# Fitting a nanobody to a DUF1801 protein

The site on this DUF1801 domain-containing protein from Leeia poses a problem of mixed chemistry. Its helices place leucine, alanine and valine beside acidic side chains, and a loop near the N-terminus adds isoleucine and prolines. A binder has to cover nonpolar surface while leaving the neighbouring charges either paired or in water. Every structure and binding outcome here is a computational estimate, and none has been measured.

Target sequence: MITPPSAAVLDWLARWPEPCATLLLQLRVQLLDAQPLQERLNLGWQGLAFHHATAGYVCGLFPQRDGAVHLLFEHGVELHDPQQRLLGDGKRCRHLRFETTDDVAGDELLGWLAEAVAIGQARKRR

Starting nanobody: QVQLVESGGGLVQPGGSLRLSCAASGISFDIFYMGWYRQAPGKQRELVARSFGSVNIKYADSVKGRFTISRDNDKSTVYLQMNSLKPEDTAVYYCNIGYIDLNLKKVGTSWGQGTQVTVSS

Modelled complex:
């Protein structure tokens, strides 16, 4: 099922504002519960990356110095987002910003995650 | 919800030792952070010792070398060993944990009710 975070992940989170740890770990639980992802700590990015066996890099969790956490989708511009809820202005990635654990909710997040996996799988088959 | 019960406080003479315990009641969960805070009369609550996992430990300057935070995961218990106690260590001591409940798929924090430590001749 879902495994506990590694010592390396916890040591990394200790370098960030305290609200980041609870918030990121809650998001981690939801992501790992929803899709078969492999987490990889990337100290160069300062993020926790999530890979899928057939989709590659799907999304990542990035703590912020103000205590928030961003959930970034690698191919976020391709996600169905008619109400423009996803943030960012880059050519490929989009993100959601979470400031409290109350923000961590909903079928919409799970829907975007499933779509992100499917997009990654389709891109790998090209 | 996780509930915490602190114990091990009391009255001790300067130079003495106490071991505070903080027992977490709950079934299967992982503690990702633990800390001890204290509050003296008329002062704000301050950090005493904090641990993220087993290797990232921070102590207040006033207690370094005298206090040691530790845990027993089998008993879901957090400890604060306090040696060489001084009158300025007198305060109510609170434990605080961050926890992951994988069965409920929930992450949160919890505070204890506090235990009094008094250091006087």
């Amino acid at each position: 099922m879902i495994t506990p975070p590694s010592a390396a992940v916890l040591d990394w989170l200790a370098r960030w504002p305290e609200p980041c740890a609870t918030l990121l770990l809650q998001l981690r639980v939801q992501l790992l519960d929803a899709q078969p992802l492999q987490e990889r700590l990337n100290l160069g990015w300062q993020g926790l990356a999530f890979h899928h066996a057939t989709a590659g890099y799907v999304c990542g969790l990035f703590p912020q110095r103000d205590g928030a956490v961003h959930l970034l989708f690698e191919h976020g511009v391709e996600l169905h987002d008619p109400q423009q809820r996803l943030l960012g202005d880059g050519k490929r990635c989009r993100h959601l910003r979470f400031e409290t654990t109350d923000d961590v909710a909903g079928d919409e997040l799970l829907g975007w995650l499933a779509e992100a996996v499917a997009i990654g799988q389709a891109r790998k088959r090209r | 919800q996780v509930q915490l019960v602190e114990s091990g406080g009391g009255l001790v003479q300067p130079g003495g030792s106490l071991r505070l315990s903080c027992a977490a009641s709950g079934i299967s969960f992982d503690i990702f952070y633990m800390g001890w805070y204290r509050q003296a009369p008329g002062k704000q609550r301050e950090l005493v010792a904090r641990s993220f996992g087993s290797v990232n430990i921070k102590y207040a300057d006033s207690v370094k070398g005298r206090f040691t935070i530790s845990r027993d995961n089998d008993k879901s218990t957090v400890y604060l060993q306090m040696n060489s106690l001084k009158p300025e260590d007198t305060a109510v001591y609170y434990c605080n944990i961050g926890y992951i409940d994988l069965n409920l798929k929930k992450v949160g924090t919890s505070w204890g009710q506090g235990t009094q430590v008094t250091v006087s001749s």

Numbering runs sequentially along each chain, without an antibody numbering scheme. Each mutant is made from, and compared with, the best design so far, called the baseline.

## CDR2, CDR3 and the helical face

Is complex formation with the target favoured or disfavoured by F52L/N56T?

Prediction: Neither; formation is about as favourable as before. In CDR2, Phe52 rests on target Ala14 and Ala21, whereas Leu52 meets Leu10, Leu13 and Ala14. Thr56 keeps the contact of Asn56 with target Ala14 and adds a hydrogen bond to Asp11, which binder Val55 now also touches. The rearrangement brings no clear gain, so the starting design remains the baseline.

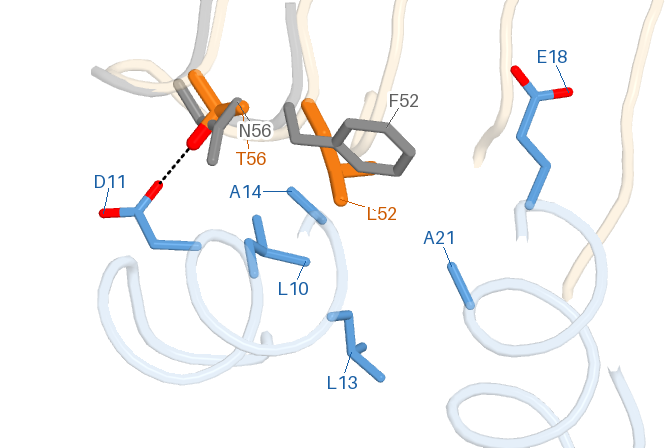
F52L/N56T near target Leu10, Asp11, Leu13, Ala14 and Ala21, with old side chains in gray, new ones in orange and target residues in blue. These views use one predicted model apiece and draw its polar contacts as dashes; a bond that most other predictions lack is treated as absent in the text.

Is the K106S mutant going to bind the target worse?

Prediction: Yes, it is expected to bind far worse. Lys106 in CDR3 only grazes target Gln26, yet the serine mutant cannot be placed reliably on the target. So marginal a contact does not explain the loss. Lys106 stays.

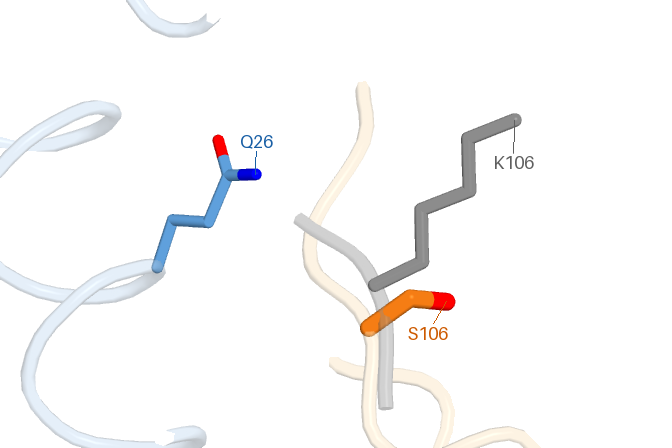
K106S beside target Gln26.

What happens to binding with F32Y/K105Y?

Prediction: Modelled binding gets much weaker. Phe32 in CDR1 lies against target Leu10, Thr22 and Leu25, while binder Lys105 touches Val29 and forms a salt bridge with Asp33. The mutant yields no trustworthy complex. Bringing a hydroxyl near the leucines or losing the charge pair could each be costly, but the effects cannot be separated. Both replacements are dropped.

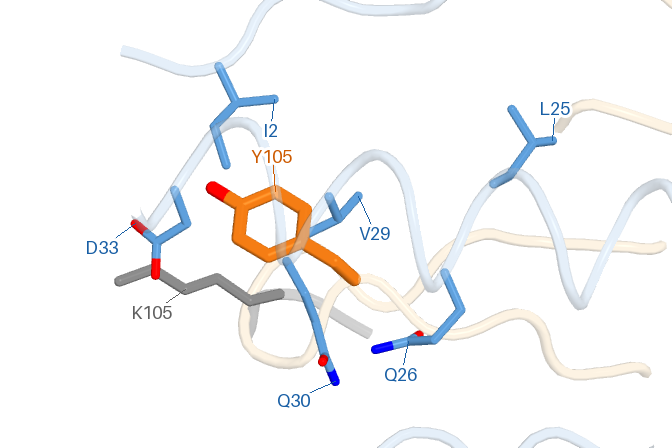
K105Y, laid onto the baseline pose, near target Val29 and Asp33.

Does L102F/K105R favour binding or disfavour it?

Prediction: It strongly disfavours binding in the model. Binder Leu102 contacts target Ile2 and Pro4, and Lys105 spans target Val29 and Asp33. Where the new side chains would sit is uncertain. Nonpolar character and positive charge are both preserved, so size or shape may be the difficulty, at either position. The baseline is unchanged.

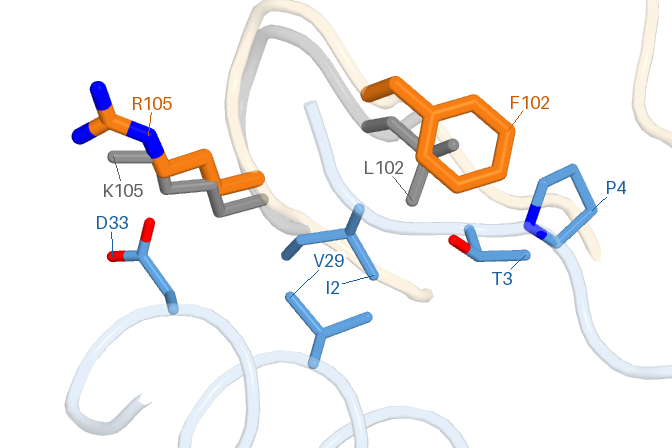
L102F/K105R with target Ile2, Thr3, Pro4, Val29 and Asp33.

What does V107H do to affinity for the target?

Prediction: It greatly reduces computed affinity. Val107 in CDR3 nestles among target Thr22, Leu25 and Gln26, with a backbone hydrogen bond to Gln26. No dependable arrangement emerges for histidine. Its larger, more polar ring plausibly fits badly where the chains approach so closely, and valine is kept.

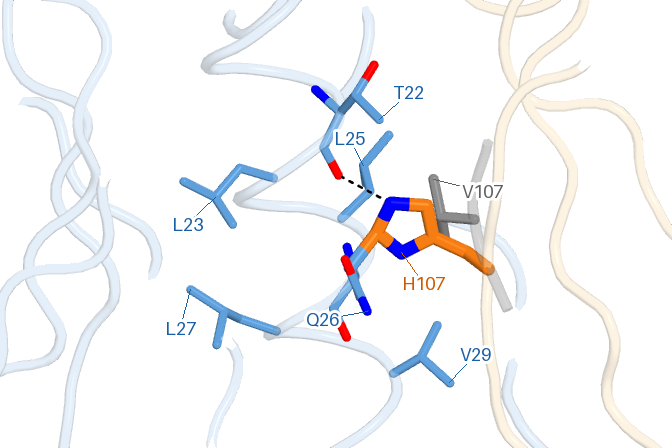
V107H against target Thr22, Leu25, Gln26 and Val29.

Is complex formation favoured or disfavoured by G53D?

Prediction: Disfavoured. Gly53 in CDR2 sits just within reach of target Leu10, and the mutant's position on the target is unresolved. Aspartate may bring unwelcome bulk and charge, or restrict a backbone shape that glycine allows. It is not carried forward.

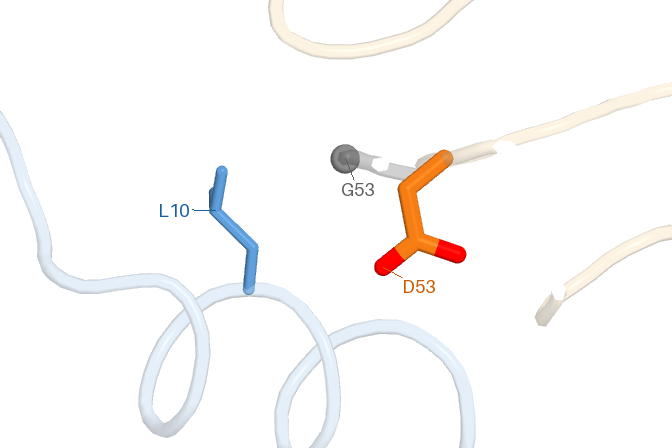
G53D beside target Leu10.

Is the N56M/V107Q mutant going to bind worse?

Prediction: Yes, predicted binding is far worse. Binder Asn56 touches target Ala14, and Val107 supplies the close fit around target Thr22, Leu25 and Gln26. The new contacts cannot be assigned with confidence. Glutamine, like histidine, is larger and more polar than valine, which suggests a similar mismatch, though Met56 may contribute. Neither replacement is retained.

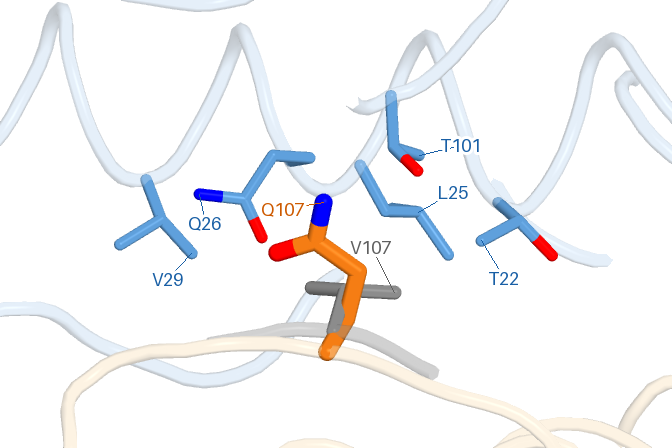
V107Q, superimposed on the baseline pose, near target Thr22, Leu25 and Gln26.

What happens to binding if we make F52I?

Prediction: Binding is expected to become much weaker. Binder Phe52 covers target Ala14 and Ala21, while the isoleucine mutant finds no convincing placement. Leucine is tolerated here, at least alongside N56T, so hydrophobicity alone seems insufficient. Isoleucine branches closer to the backbone and may have an unsuitable shape. Phe52 remains.

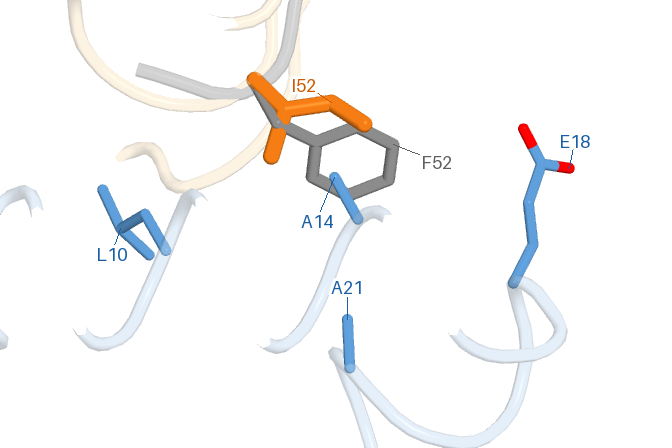
F52I, overlaid on the baseline pose, with target Leu10, Ala14, Glu18 and Ala21.

## CDR3 at the target's N-terminal loop

Does I100W/K105Y favour binding or disfavour it?

Prediction: It disfavours modelled binding by a wide margin. Binder Ile100 leans on target Pro5, and Lys105 touches target Val29 and pairs with Asp33. The mutant's geometry is uncertain. Tyrosine again removes the charge needed for the salt bridge, but the bulk of tryptophan could matter as much. The pair is discarded.

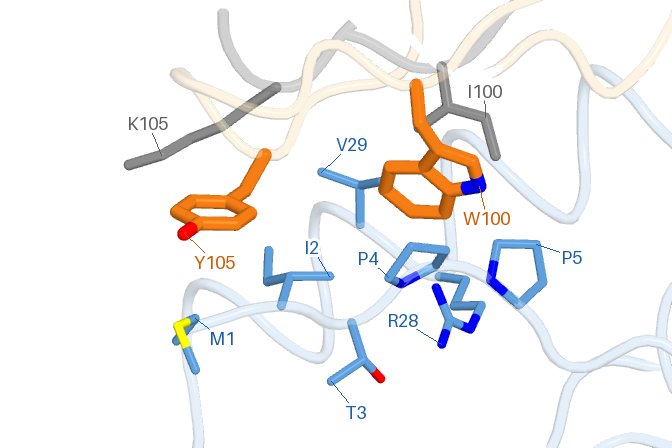
I100W/K105Y near target Ile2, Pro4, Pro5, Arg28 and Val29.

What does L102H do to affinity?

Prediction: It reduces the expected affinity. Binder Leu102 meets nonpolar side chains, target Ile2 and Pro4, and the histidine mutant gives no reliable complex. An imidazole ring may be a poor match for this patch, although there are no new contacts against which to check that idea. Leucine stays in the baseline.

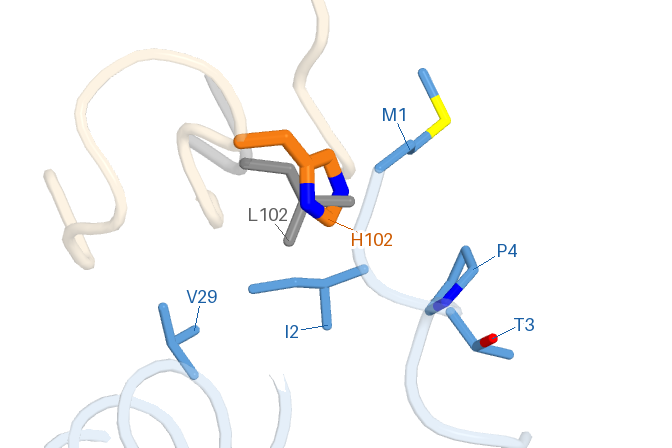
L102H near target Ile2, Thr3, Pro4 and Val29.

## CDR1 and CDR2 around target Glu18 and Asp11

Is complex formation favoured or disfavoured by Y33R?

Prediction: Strongly favoured. Tyr33 in CDR1 hardly reaches target Glu18. Arg33 lies along that residue, forms a salt bridge with its carboxylate and donates a hydrogen bond to its backbone. A long, positively charged side chain suits a glutamate, and this pairing probably explains the gain, even though binder Arg50 already engages Glu18 in the starting design. Y33R enters the baseline.

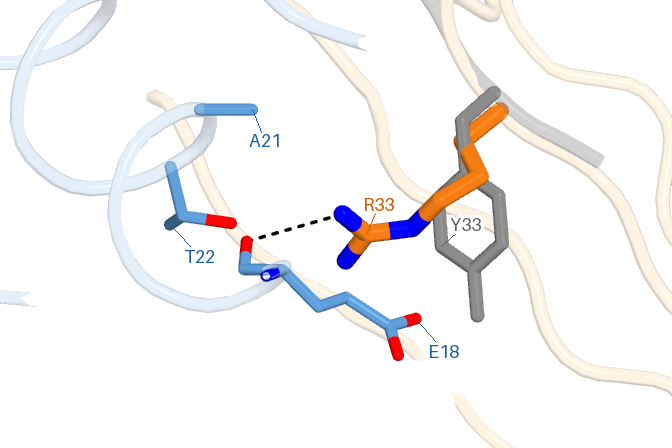
Y33R with target Glu18, Ala21 and Thr22.

Is the D30F/V55T mutant going to bind the target worse?

Prediction: No, it is computed to bind better. Binder Asp30 touches target Pro4, whereas Phe30 spreads across Pro4, Pro5 and Leu10, a nonpolar surface suited to an aromatic ring. Binder Val55 merely brushes target Asp11, while Thr55 sits against it and adds a hydrogen bond. Elsewhere, binder Lys105 trades target Val29 for Ile2, and Leu102 eases away from target Pro4. Either replacement could account for the gain, and both join the baseline.

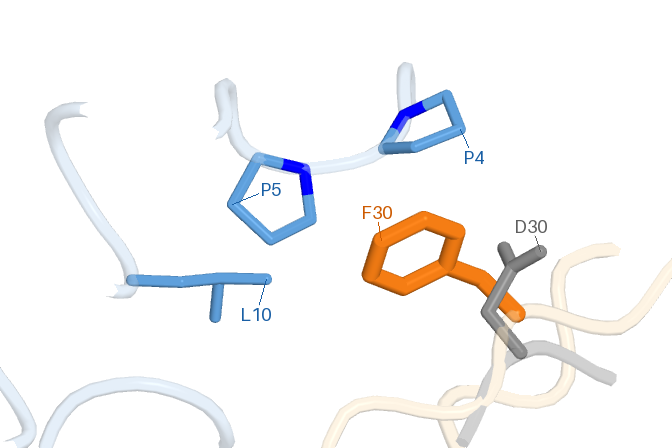
D30F with target Pro4, Pro5 and Leu10.

What happens to binding with G53S?

Prediction: Binding gets weaker in the model. Binder Gly53 scarcely contacts target Leu10. Ser53 gains a hydrogen bond to target Asp11, but neighbouring Phe52 loses its hold on target Leu13. Taken with G53D, this suggests that a side chain here disturbs the seating of CDR2, at a cost that a hydrogen bond does not repay. Glycine is kept.

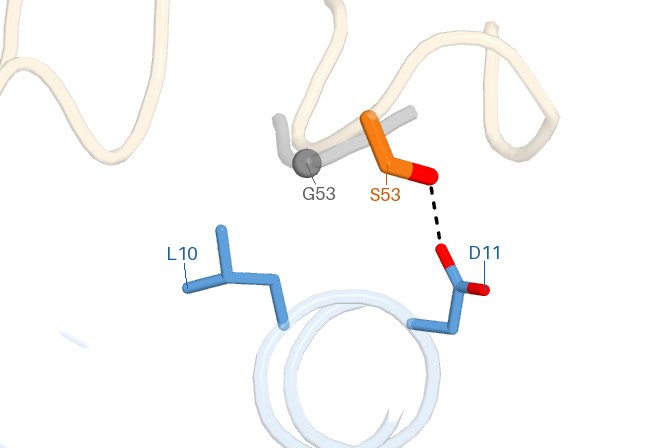
G53S beside target Leu10 and Asp11.

## The surfaces facing CDR3 and CDR2

Does L102T favour binding or disfavour it?

Prediction: Neither, it seems. In this baseline, binder Leu102 only skims target Ile2 and Pro4, while Thr102 settles against Ile2 and Val29. Binder Ile100 shifts from target Pro5 to Leu25 and Val29, Lys105 regains target Val29, and Phe30 loses target Leu10. The gains and losses appear to cancel, and the baseline stands.

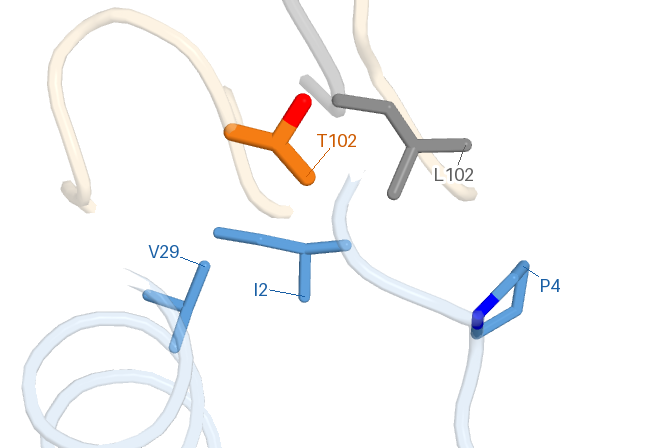
L102T with target Ile2, Pro4 and Val29.

What does F52E do to affinity for the target?

Prediction: It sharply reduces modelled affinity. Binder Phe52 now covers target Leu13, Ala14, Glu18 and Ala21, of which Glu52 retains only Ala14. The likely costs are lost nonpolar packing and a negative charge near the target's acidic residues. A new backbone hydrogen bond between binder Thr55 and target Asp11 does not compensate, and the replacement is dropped.

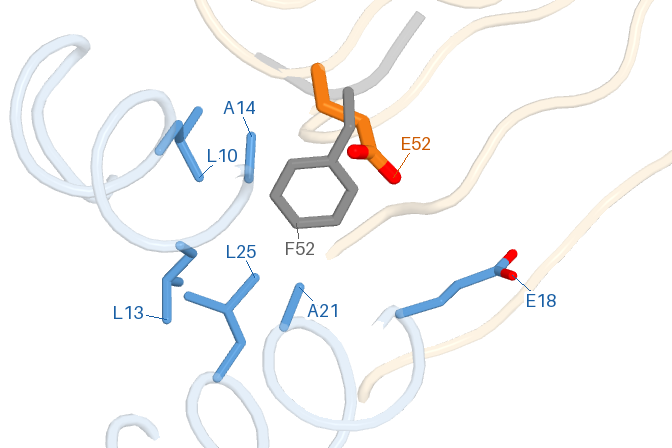
F52E facing target Leu13, Ala14, Glu18 and Ala21.

Is complex formation favoured or disfavoured by L102F alone?

Prediction: Favoured. Where binder Leu102 makes glancing contact with target Ile2 and Pro4, Phe102 lies along Ile2, Thr3 and Pro4. The broad nonpolar ring seems to fill space that leucine leaves open. This casts suspicion on K105R in the earlier L102F/K105R mutant, but the baseline has changed in between, so the comparison is not decisive. L102F is carried forward.

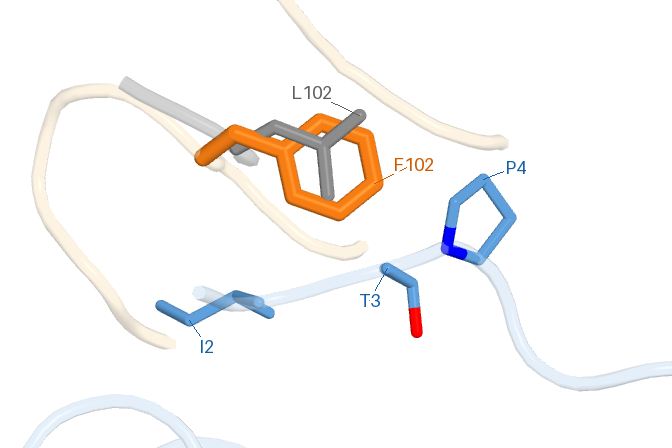
L102F alongside target Ile2, Thr3 and Pro4.

Is the T55S/K106R mutant going to bind worse?

Prediction: No, it is expected to bind about equally. Binder Ser55 preserves the hydrogen bond to target Asp11, though it lacks threonine's packing there. Arg106, like Lys106, stays at the fringe of target Gln26 and Val29. Keeping the hydroxyl and the positive charge may be enough for tolerance, but neither replacement is adopted.

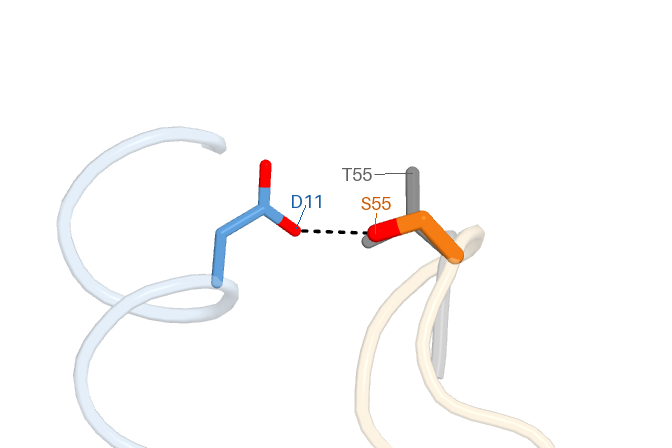
T55S beside target Asp11.

## The whole interface

The best design overall carries D30F/Y33R/V55T/L102F. It is predicted to bind far better than the starting nanobody, and its interface is modelled with confidence.

Final nanobody: QVQLVESGGGLVQPGGSLRLSCAASGISFFIFRMGWYRQAPGKQRELVARSFGSTNIKYADSVKGRFTISRDNDKSTVYLQMNSLKPEDTAVYYCNIGYIDFNLKKVGTSWGQGTQVTVSS

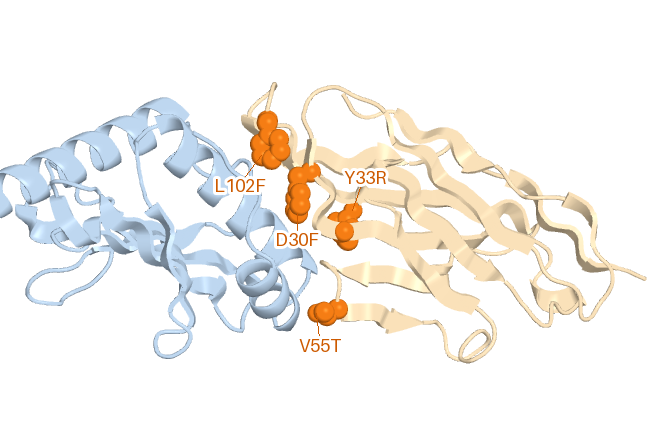
The final complex, with the target in pale blue, the binder in pale orange and the side chains of D30F/Y33R/V55T/L102F as orange spheres.

The predictions favour a binder that gives the site's acidic residues suitable partners: Arg33 and Arg50 for target Glu18, Lys105 for target Asp33, and a small hydroxyl-bearing side chain at position 55 for target Asp11. Of these, Arg33 has the clearest support, since it produces a large predicted gain by itself.

On the nonpolar patches, they favour broad hydrophobic side chains. Binder Phe30 and Phe102 cover the target's N-terminal loop with help from Ile100, although only the benefit of Phe102 is isolated. Along the helices, binder Phe32 meets target Leu25, Phe52 covers Leu13, Ala14 and Ala21, and compact Val107 fits against Leu25 and Gln26 with its backbone hydrogen bond intact.

The same predictions argue against isoleucine or glutamate at binder position 52, giving up glycine at 53, histidine at 102, and larger polar side chains at 107. They also disfavour serine at 106, for reasons the contacts do not reveal. Every mutant that replaces Lys105 fares much worse, but each carries another replacement, so keeping that lysine is a reasonable precaution whose necessity remains untested.